# A nanobody interface on the phosphohistidine phosphatase SixA

The surface that the nanobody covered on SixA, a phosphohistidine phosphatase from Oceanospirillaceae, combined a helical face, a neighbouring β-strand and the loops around them. All structures and binding changes here came from a computational model, and none was measured.

Target sequence: MKVYFMRHGEASWKALTDADRPLTDNGVVRLRATLLANAERMQDIDHILHSPYLRAVQTARLAADVLAVKSLSDDARWTPDCDPQQALETLESFSDKTILVVTHNPLVSQLVGGFCGTGVEPFDTGTLACVEADWPAMGLGTLRWKS

Starting nanobody (VHH): EVQLLESGGGLVQAGDSLRLSCAASGRVGYLMGIGWFRQAPGKEREFVAAIDLLYGRTYYADSVKGRFTISRDNAKNTVYLQMNSLKPEDTAIYYCAASRDYDVDKYYEESLYNYWGQGTQVTVSS

Backbone model:
Amino acid sequence: MKVYFMRHGEASWKALTDADRPLTDNGVVRLRATLLANAERMQDIDHILHSPYLRAVQTARLAADVLAVKSLSDDARWTPDCDPQQALETLESFSDKTILVVTHNPLVSQLVGGFCGTGVEPFDTGTLACVEADWPAMGLGTLRWKS
Amino acid sequence: EVQLLESGGGLVQAGDSLRLSCAASGRVGYLMGIGWFRQAPGKEREFVAAIDLLYGRTYYADSVKGRFTISRDNAKNTVYLQMNSLKPEDTAIYYCAASRDYDVDKYYEESLYNYWGQGTQVTVSS
């Protein structure tokens, strides 16, 4: 499998709850630029899996537009404070696919670090990473690039 | 939480037109698609039409192509089903449904949809 991991873009504090925080205008502009810059090496994505939080939903929709992805779903195991092992298990059904995962810190940094055996892997908002693996389990991933 | 409210159903004659509305409220920014399903007496619920909220692409069951048109008013968070050239076979309860998921190959499947309205009756007499 090939998995792209993306931390959501810059989000606004103008929301009643954390889950409902939307992207800022600047977040949208920067995400689009990052996605366009990497689109050539991010072809043939079968599915986008994303956190149900609004900032991840909006990031995933923007990615689908730029990368022409025809399949998206959410999973609550990709919210910020979820167990990296449980989140990684969601990828077992995609083991023969190319996917993009849109999620948050601290989860994405912990998960990618554990998946690739590199310790905690730092992610800023909008950071993309490409990981290849035969199976989505801790230590089995190879970090191919990070933007 | 998303709530869906259908309106516009009623009793009409064969050949008439009706427009159904589905008003969405609540966390509508999370939605990826909205569709219509219908259930005739003694039959299983079947897909009618859908519109995706990413690109505005429309999808139709073969039985309604050319007669029904689905459209969206983003400002009102409302989806419409324009039903022209109605037939007695179109008699059913029409349900609005909405999905947080997006899949071009699965719009016809009930399992894609997370939220359902209460339905509105359409009756077409001959």

Residues are numbered sequentially along each chain, without an antibody numbering scheme. At the start, CDR1 lay against target A19, D20, L54, V57 and R61, CDR2 met target R61, A64 and D65, and CDR3 ran along target K70 to D74. Each mutant was built on the incumbent, the best design up to that point, and compared with it. All substitutions were in the binder.

## CDR3 beside the target strand

D101N/D103Y replaced two aspartates: D101 had rested on target S73, close to the like charge of D74, and D103 had hydrogen-bonded to target S71. Predicted binding was about flat, and the starting design stayed. N101 still lay on S73, while Y103 leaned against target H47 and S71. Relief of charge repulsion may have been offset by the lost hydrogen bond and by binder M32 leaving target L72.

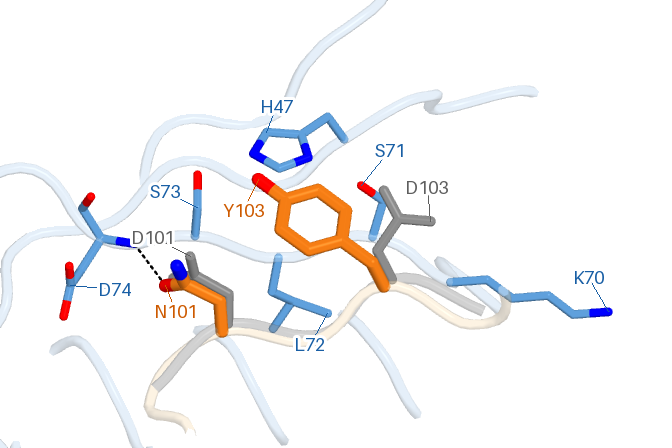
D101N/D103Y near target H47, S71, S73 and D74, with old side chains in gray, new ones in orange and target residues in blue. Dashes in these pictures mark polar contacts in a single prediction; the text counts only contacts that most of the models share.

R100N replaced the arginine that formed a salt bridge with target D74. This mutant was predicted to bind far worse, and the model could not place it reliably. Asparagine is short and neutral, so the loss of the charge pair was a likely cause.

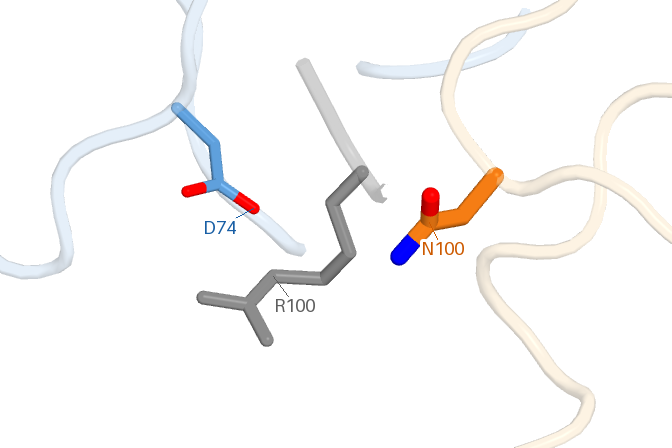
R100N beside target D74.

## CDR1 and CDR2 on the helical face

L53W/D101N changed a leucine whose backbone hydrogen-bonded to target R61, along with the aspartate on target S73. Against the incumbent, it lost heavily on predicted affinity and had no dependable binding geometry. Since D101N had been tolerated alongside D103Y, suspicion fell on the bulky tryptophan, although it was not tested alone.

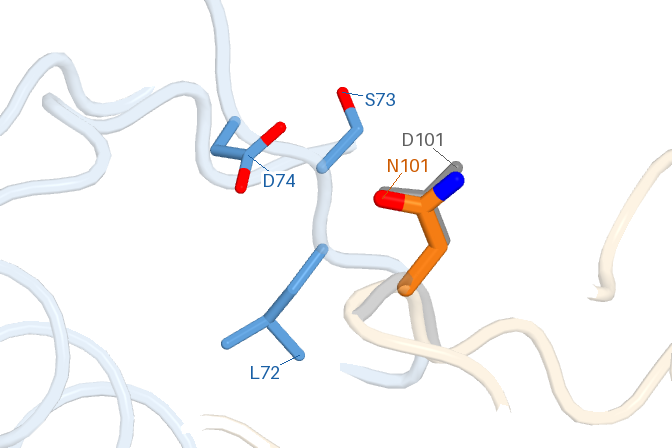
The D101N substitution of L53W/D101N, with target L72, S73 and D74.

G29N/D101G altered a glycine with a backbone hydrogen bond to target R61, and again the aspartate on target S73. Scoring suggested much poorer binding, with no trustworthy placement. Losing a glycine may have strained CDR1, or gaining one may have loosened CDR3; the two effects could not be separated.

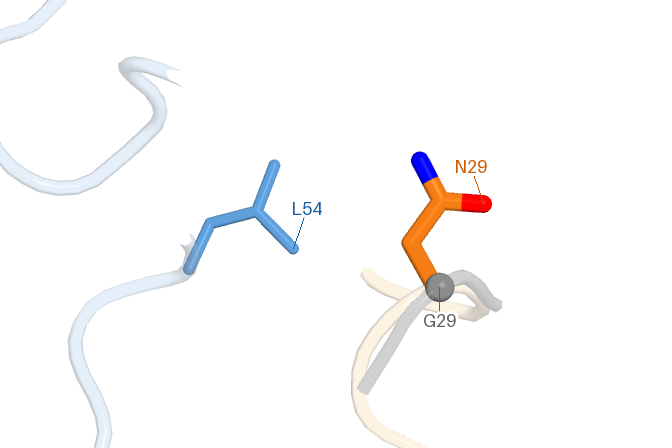
The G29N substitution of G29N/D101G, near target L54.

Y30Q removed a tyrosine that lay against target L54 and V57 and hydrogen-bonded to D20 and the A19 backbone. With this substitution, the complex was expected to be much less stable, and the model settled on no clear arrangement. Polar glutamine was probably a poor cover for the leucine and valine.

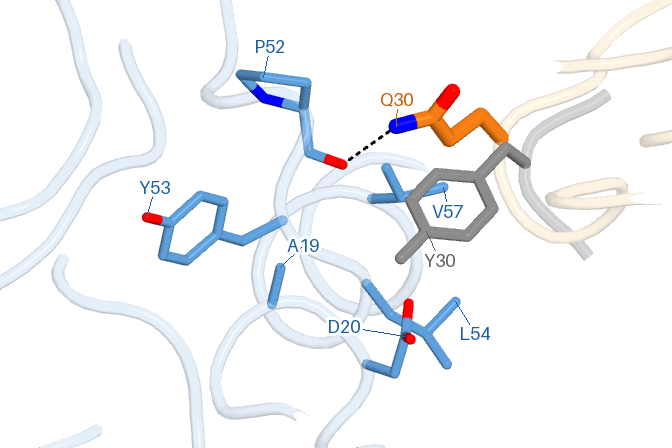
Y30Q among target A19, D20, L54 and V57.

## The strand pairing and the hydrophobic patch

Y102S replaced a tyrosine that packed against target K70 and L72 and paired with L72 backbone to backbone. Predicted affinity sank far below the incumbent's, and the binding mode became uncertain. Serine has the same backbone groups, which suggested that the missing ring mattered.

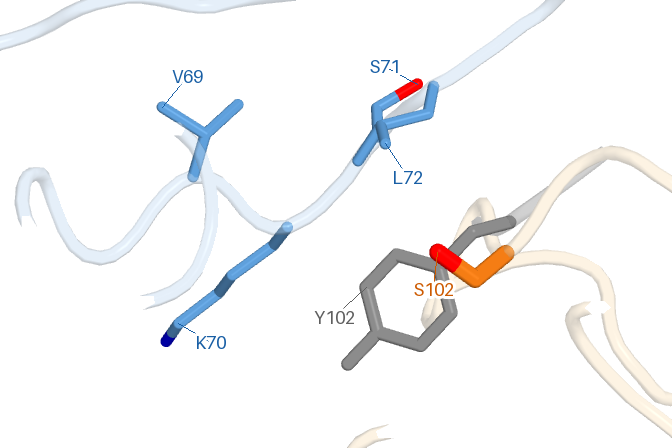
Y102S laid onto the earlier design's pose, beside target K70, S71 and L72.

Y30I/D101N/D103Y combined a change to the tyrosine on target A19, D20, L54 and V57 with changes to the aspartates at target S73 and S71. Predicted binding went up, and this mutant became the incumbent, carrying all three substitutions forward. I30 touched only V57, while binder R27 gained hydrogen bonds to the backbone of target A19 and P52. N101 bonded to the target D74 backbone, and Y103 lay against target H47, S71 and S73, hydrogen-bonding to S73.

Because D101N/D103Y alone had tied, Y30I appeared to make the difference in this background. A compact hydrophobic side chain may have suited V57 while leaving room for R27, which would also fit the result with polar glutamine.

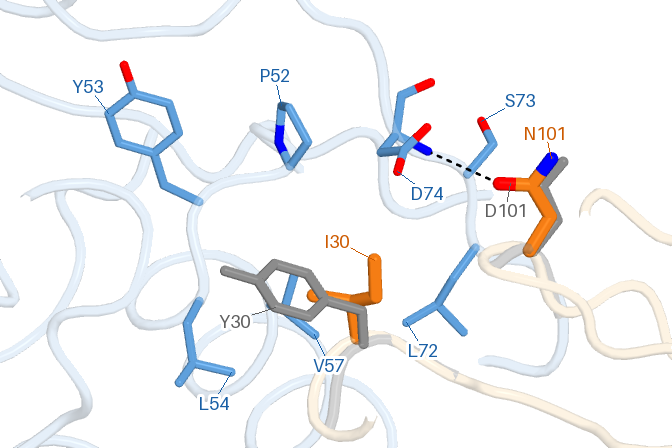
Y30I and D101N from Y30I/D101N/D103Y, with target L54, V57, S73 and D74.

## The CDR1 and CDR2 edges

R27S/L53Y changed the arginine that bridged to target D20 and bonded to the A19 and P52 backbone, plus the leucine whose backbone met target R61. The mutant was predicted to bind about equally, so the incumbent stayed. S27 only grazed D20, and Y53 kept the backbone bond. Either serine cost little or the tyrosine made up for it; the contacts did not show which.

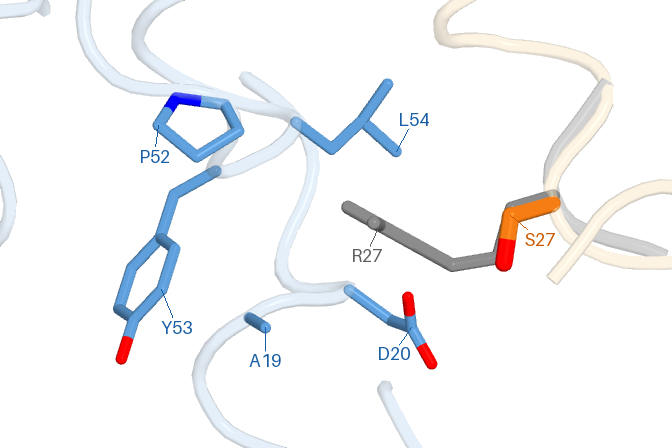
The R27S substitution of R27S/L53Y, with target A19, D20 and P52.

Y55G removed a tyrosine that hydrogen-bonded to the backbone of target A64 and V69. It roughly tied with the incumbent on predicted affinity and was not kept. G55 made no lasting contact, so those bonds apparently added little, perhaps because water could satisfy the same groups.

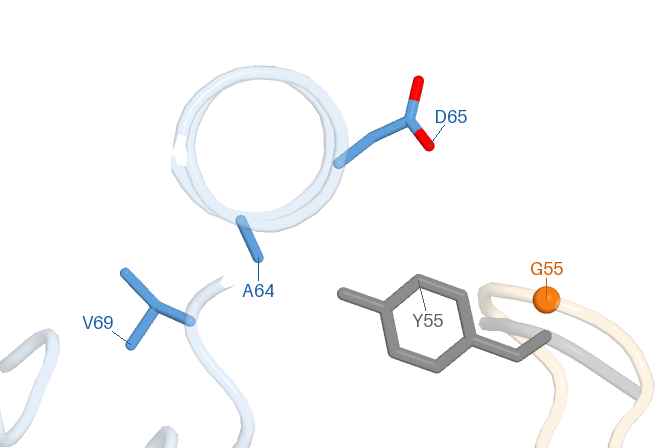
Y55G near target A64, D65 and V69.

R27N changed only the arginine that engaged target D20, A19 and P52. Scoring suggested poorer binding. N27 merely brushed D20, and losing the salt bridge and hydrogen bonds was the likely cost. Serine had given up the same contacts without a net penalty, but in the company of L53Y, which may have compensated.

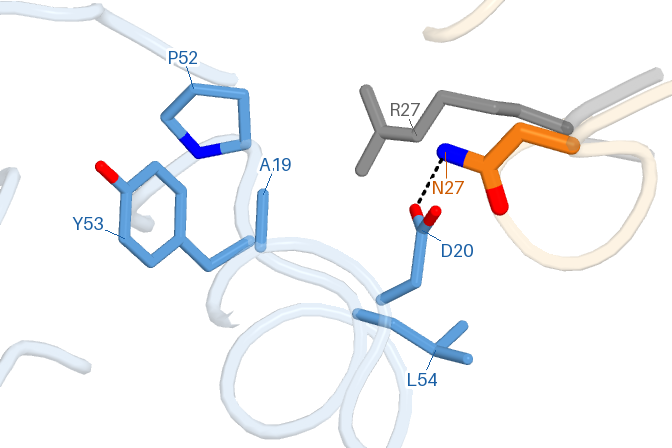
R27N with target A19, D20 and P52.

R27G/L54I/Y102L changed that arginine again, together with the binder leucine on target R61 and the tyrosine on target K70 and L72. The complex was expected to be much less stable, and no reliable pose emerged. All three loops were altered at once, so no single substitution could be blamed, though positions 27 and 102 had each been sensitive alone.

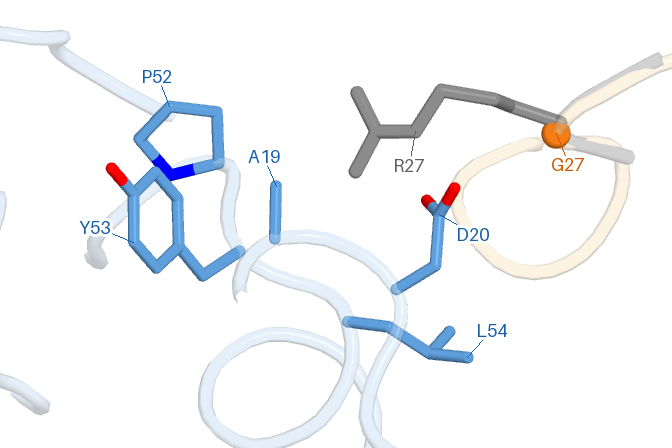
The R27G substitution of R27G/L54I/Y102L, laid onto the earlier design's pose near target A19, D20 and P52.

## CDR3 aromatic residues

Y107F removed the hydroxyl from a tyrosine that had no persistent contact with the target. Predicted affinity rose above the incumbent's, and F107 was carried forward. The phenylalanine made no steady contact either, and binder Y103 lost its packing on target S71. The contacts did not explain the gain; an effect on the shape of CDR3 was one possibility.

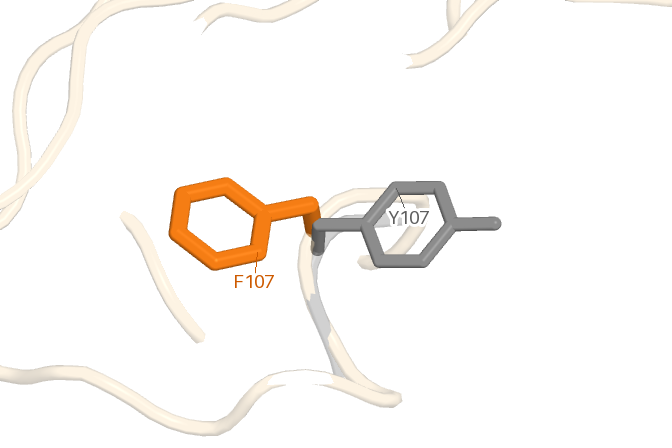
Y107F, with no target residue close enough to be drawn.

Y102N returned to the tyrosine that lay on target K70 and L72. Predicted binding went sharply down. N102 kept the backbone pairing and some packing with L72, but it no longer covered K70, and binder V104 lost its backbone bond to that lysine. New contacts from binder Y55 to K70 and from Y103 to target S73 did not make up the loss. The ring had probably helped hold the loop against the strand.

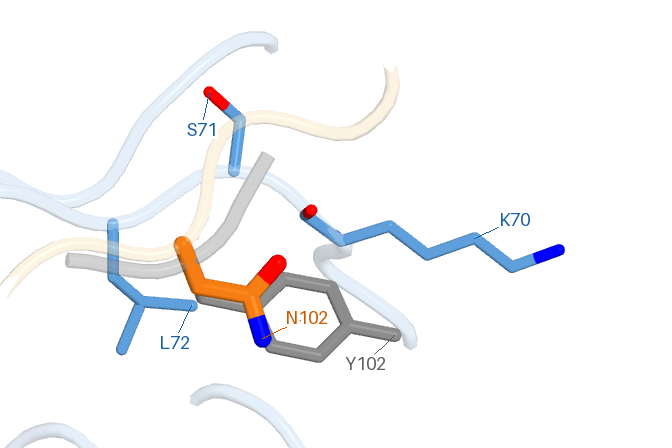
Y102N beside target K70, S71 and L72.

Y102G removed the same side chain from target K70 and L72 altogether. This mutant was also predicted to bind far worse. The backbone bond to L72 survived and binder Y103 picked up target S73, but the packing at 102 vanished and binder N101 lost its bond to the target D74 backbone. Together with serine and asparagine, glycine suggested that backbone pairing was insufficient without a large side chain over K70 and L72.

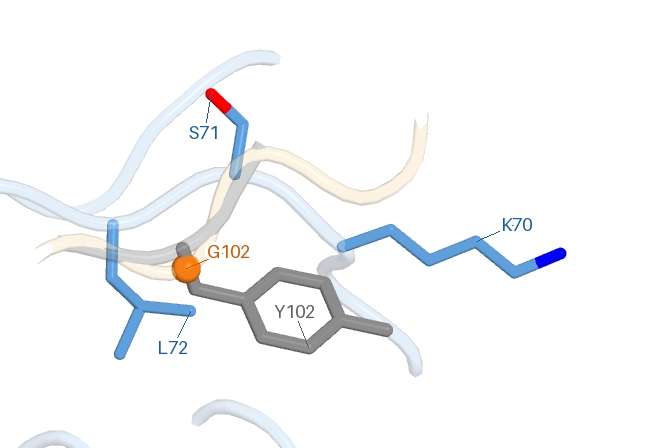
Y102G beside target K70, S71 and L72.

## CDR2 between target R61 and K70

L54D/R57I replaced the binder leucine resting on target R61 and a binder arginine close to the like charge of target K70. It lost heavily on predicted affinity, and the model found no convincing placement. Aspartate might have been expected to pair with R61, but it also removed a nonpolar contact and brought negative charge toward target D65. Its effect could not be separated from that of R57I.

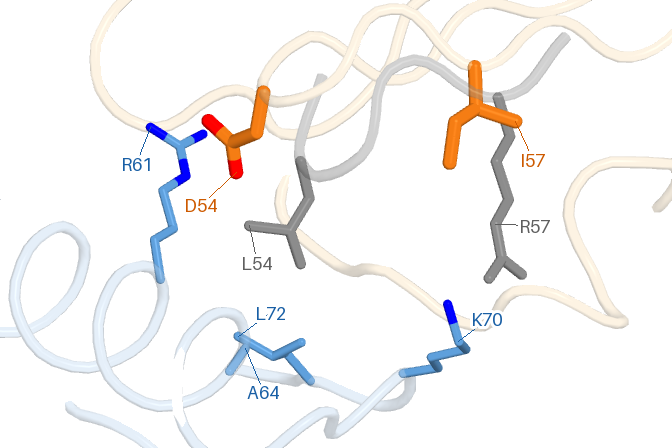
L54D/R57I with target R61, A64, K70 and L72.

L54R/Y55M changed the same leucine on target R61 and the tyrosine bonded to the backbone of target A64 and V69. Scoring suggested much poorer binding. R54 packed on A64 and formed a salt bridge with target D65, M55 had no stable contact, and binder L31 lost its backbone bond to R61. Since position 55 had tolerated glycine, R54 was the likelier cause. Its positive charge may have disturbed R61 at a cost that the new salt bridge could not repay.

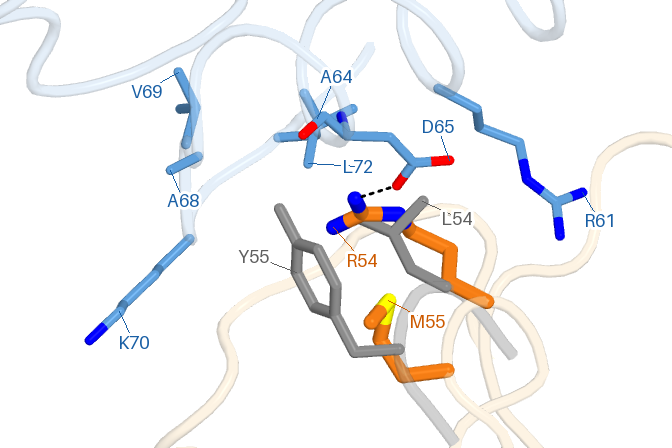
L54R/Y55M with target R61, A64, D65 and V69.

M32E/L54E/R100Q replaced the methionine and leucine that packed on target R61, and the arginine paired with target D74. The complex was expected to be much less stable, and its geometry could not be predicted with confidence. Losing the D74 salt bridge might have been enough, given R100N. The glutamates also put charge where nonpolar side chains had lain, but neither was tested alone.

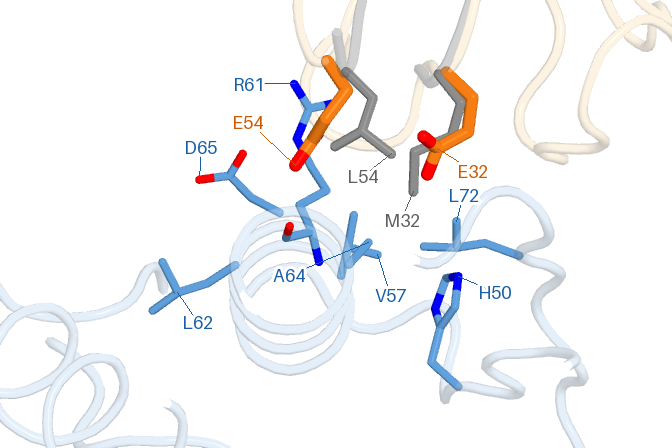
M32E and L54E from M32E/L54E/R100Q, laid onto the earlier design's pose near target V57, R61, D65 and L72.

L53F/R57Y changed the leucine whose backbone bonded to target R61 and the arginine near target K70. Predicted affinity rose above the incumbent's, and both substitutions were kept. F53 retained the backbone bond, while Y57 packed against K70 and hydrogen-bonded to it. Binder L54 gained contact with target A64, and binder Y55 with K70. Trading charge repulsion for a ring along the lysine was a plausible reason, although the share due to F53 remained unknown.

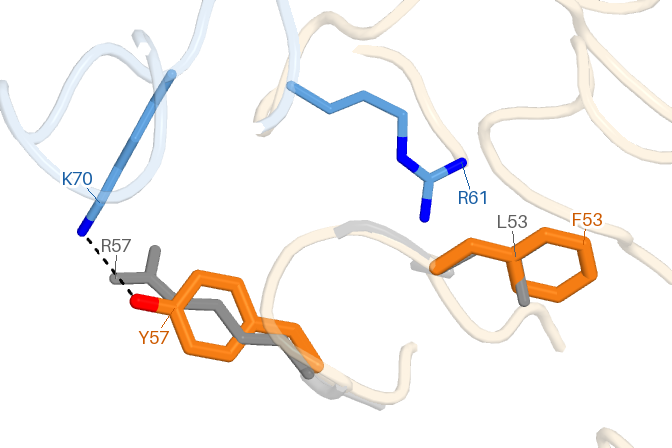
L53F/R57Y with target R61 and K70.

## What the target wants from a binder

The best design overall carried Y30I/L53F/R57Y/D101N/D103Y/Y107F. It had a confidently modelled interface and was predicted to bind far better than the starting nanobody.

Its sequence: EVQLLESGGGLVQAGDSLRLSCAASGRVGILMGIGWFRQAPGKEREFVAAIDFLYGYTYYADSVKGRFTISRDNAKNTVYLQMNSLKPEDTAIYYCAASRNYYVDKFYEESLYNYWGQGTQVTVSS

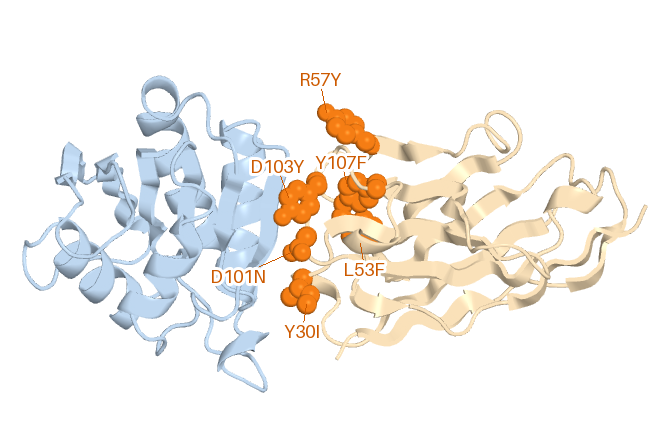
The whole final complex, with the target in pale blue, the binder in pale orange and side chains that differ from the start as orange spheres.

Along the target strand, the predictions favored backbone pairing through binder positions 102 and 104, a tyrosine at 102 covering target K70 and L72, and an arginine at 100 for target D74. Neutral N101 and aromatic Y103 fitted there, though they brought no gain by themselves. Phenylalanine was preferred to tyrosine at 107, for reasons the contacts did not reveal.

On the helical face, they favored a hydrophobic residue at binder 30, best of all isoleucine, against target V57, and arginine at 27 reaching target D20. Target R61 was held by backbone bonds from binder 31 and 53 and by the nonpolar side chains of binder M32 and L54. Phenylalanine at 53 and tyrosine at 57, the latter against target K70, were favored as a pair, while position 55 could spare its side chain.

The changes to avoid, by these predictions, were small or polar replacements for Y102, loss of the charge at 100, glutamine at 30 and asparagine at 27. Charged residues at binder 54 and tryptophan at 53 also looked risky, although they appeared only alongside other substitutions.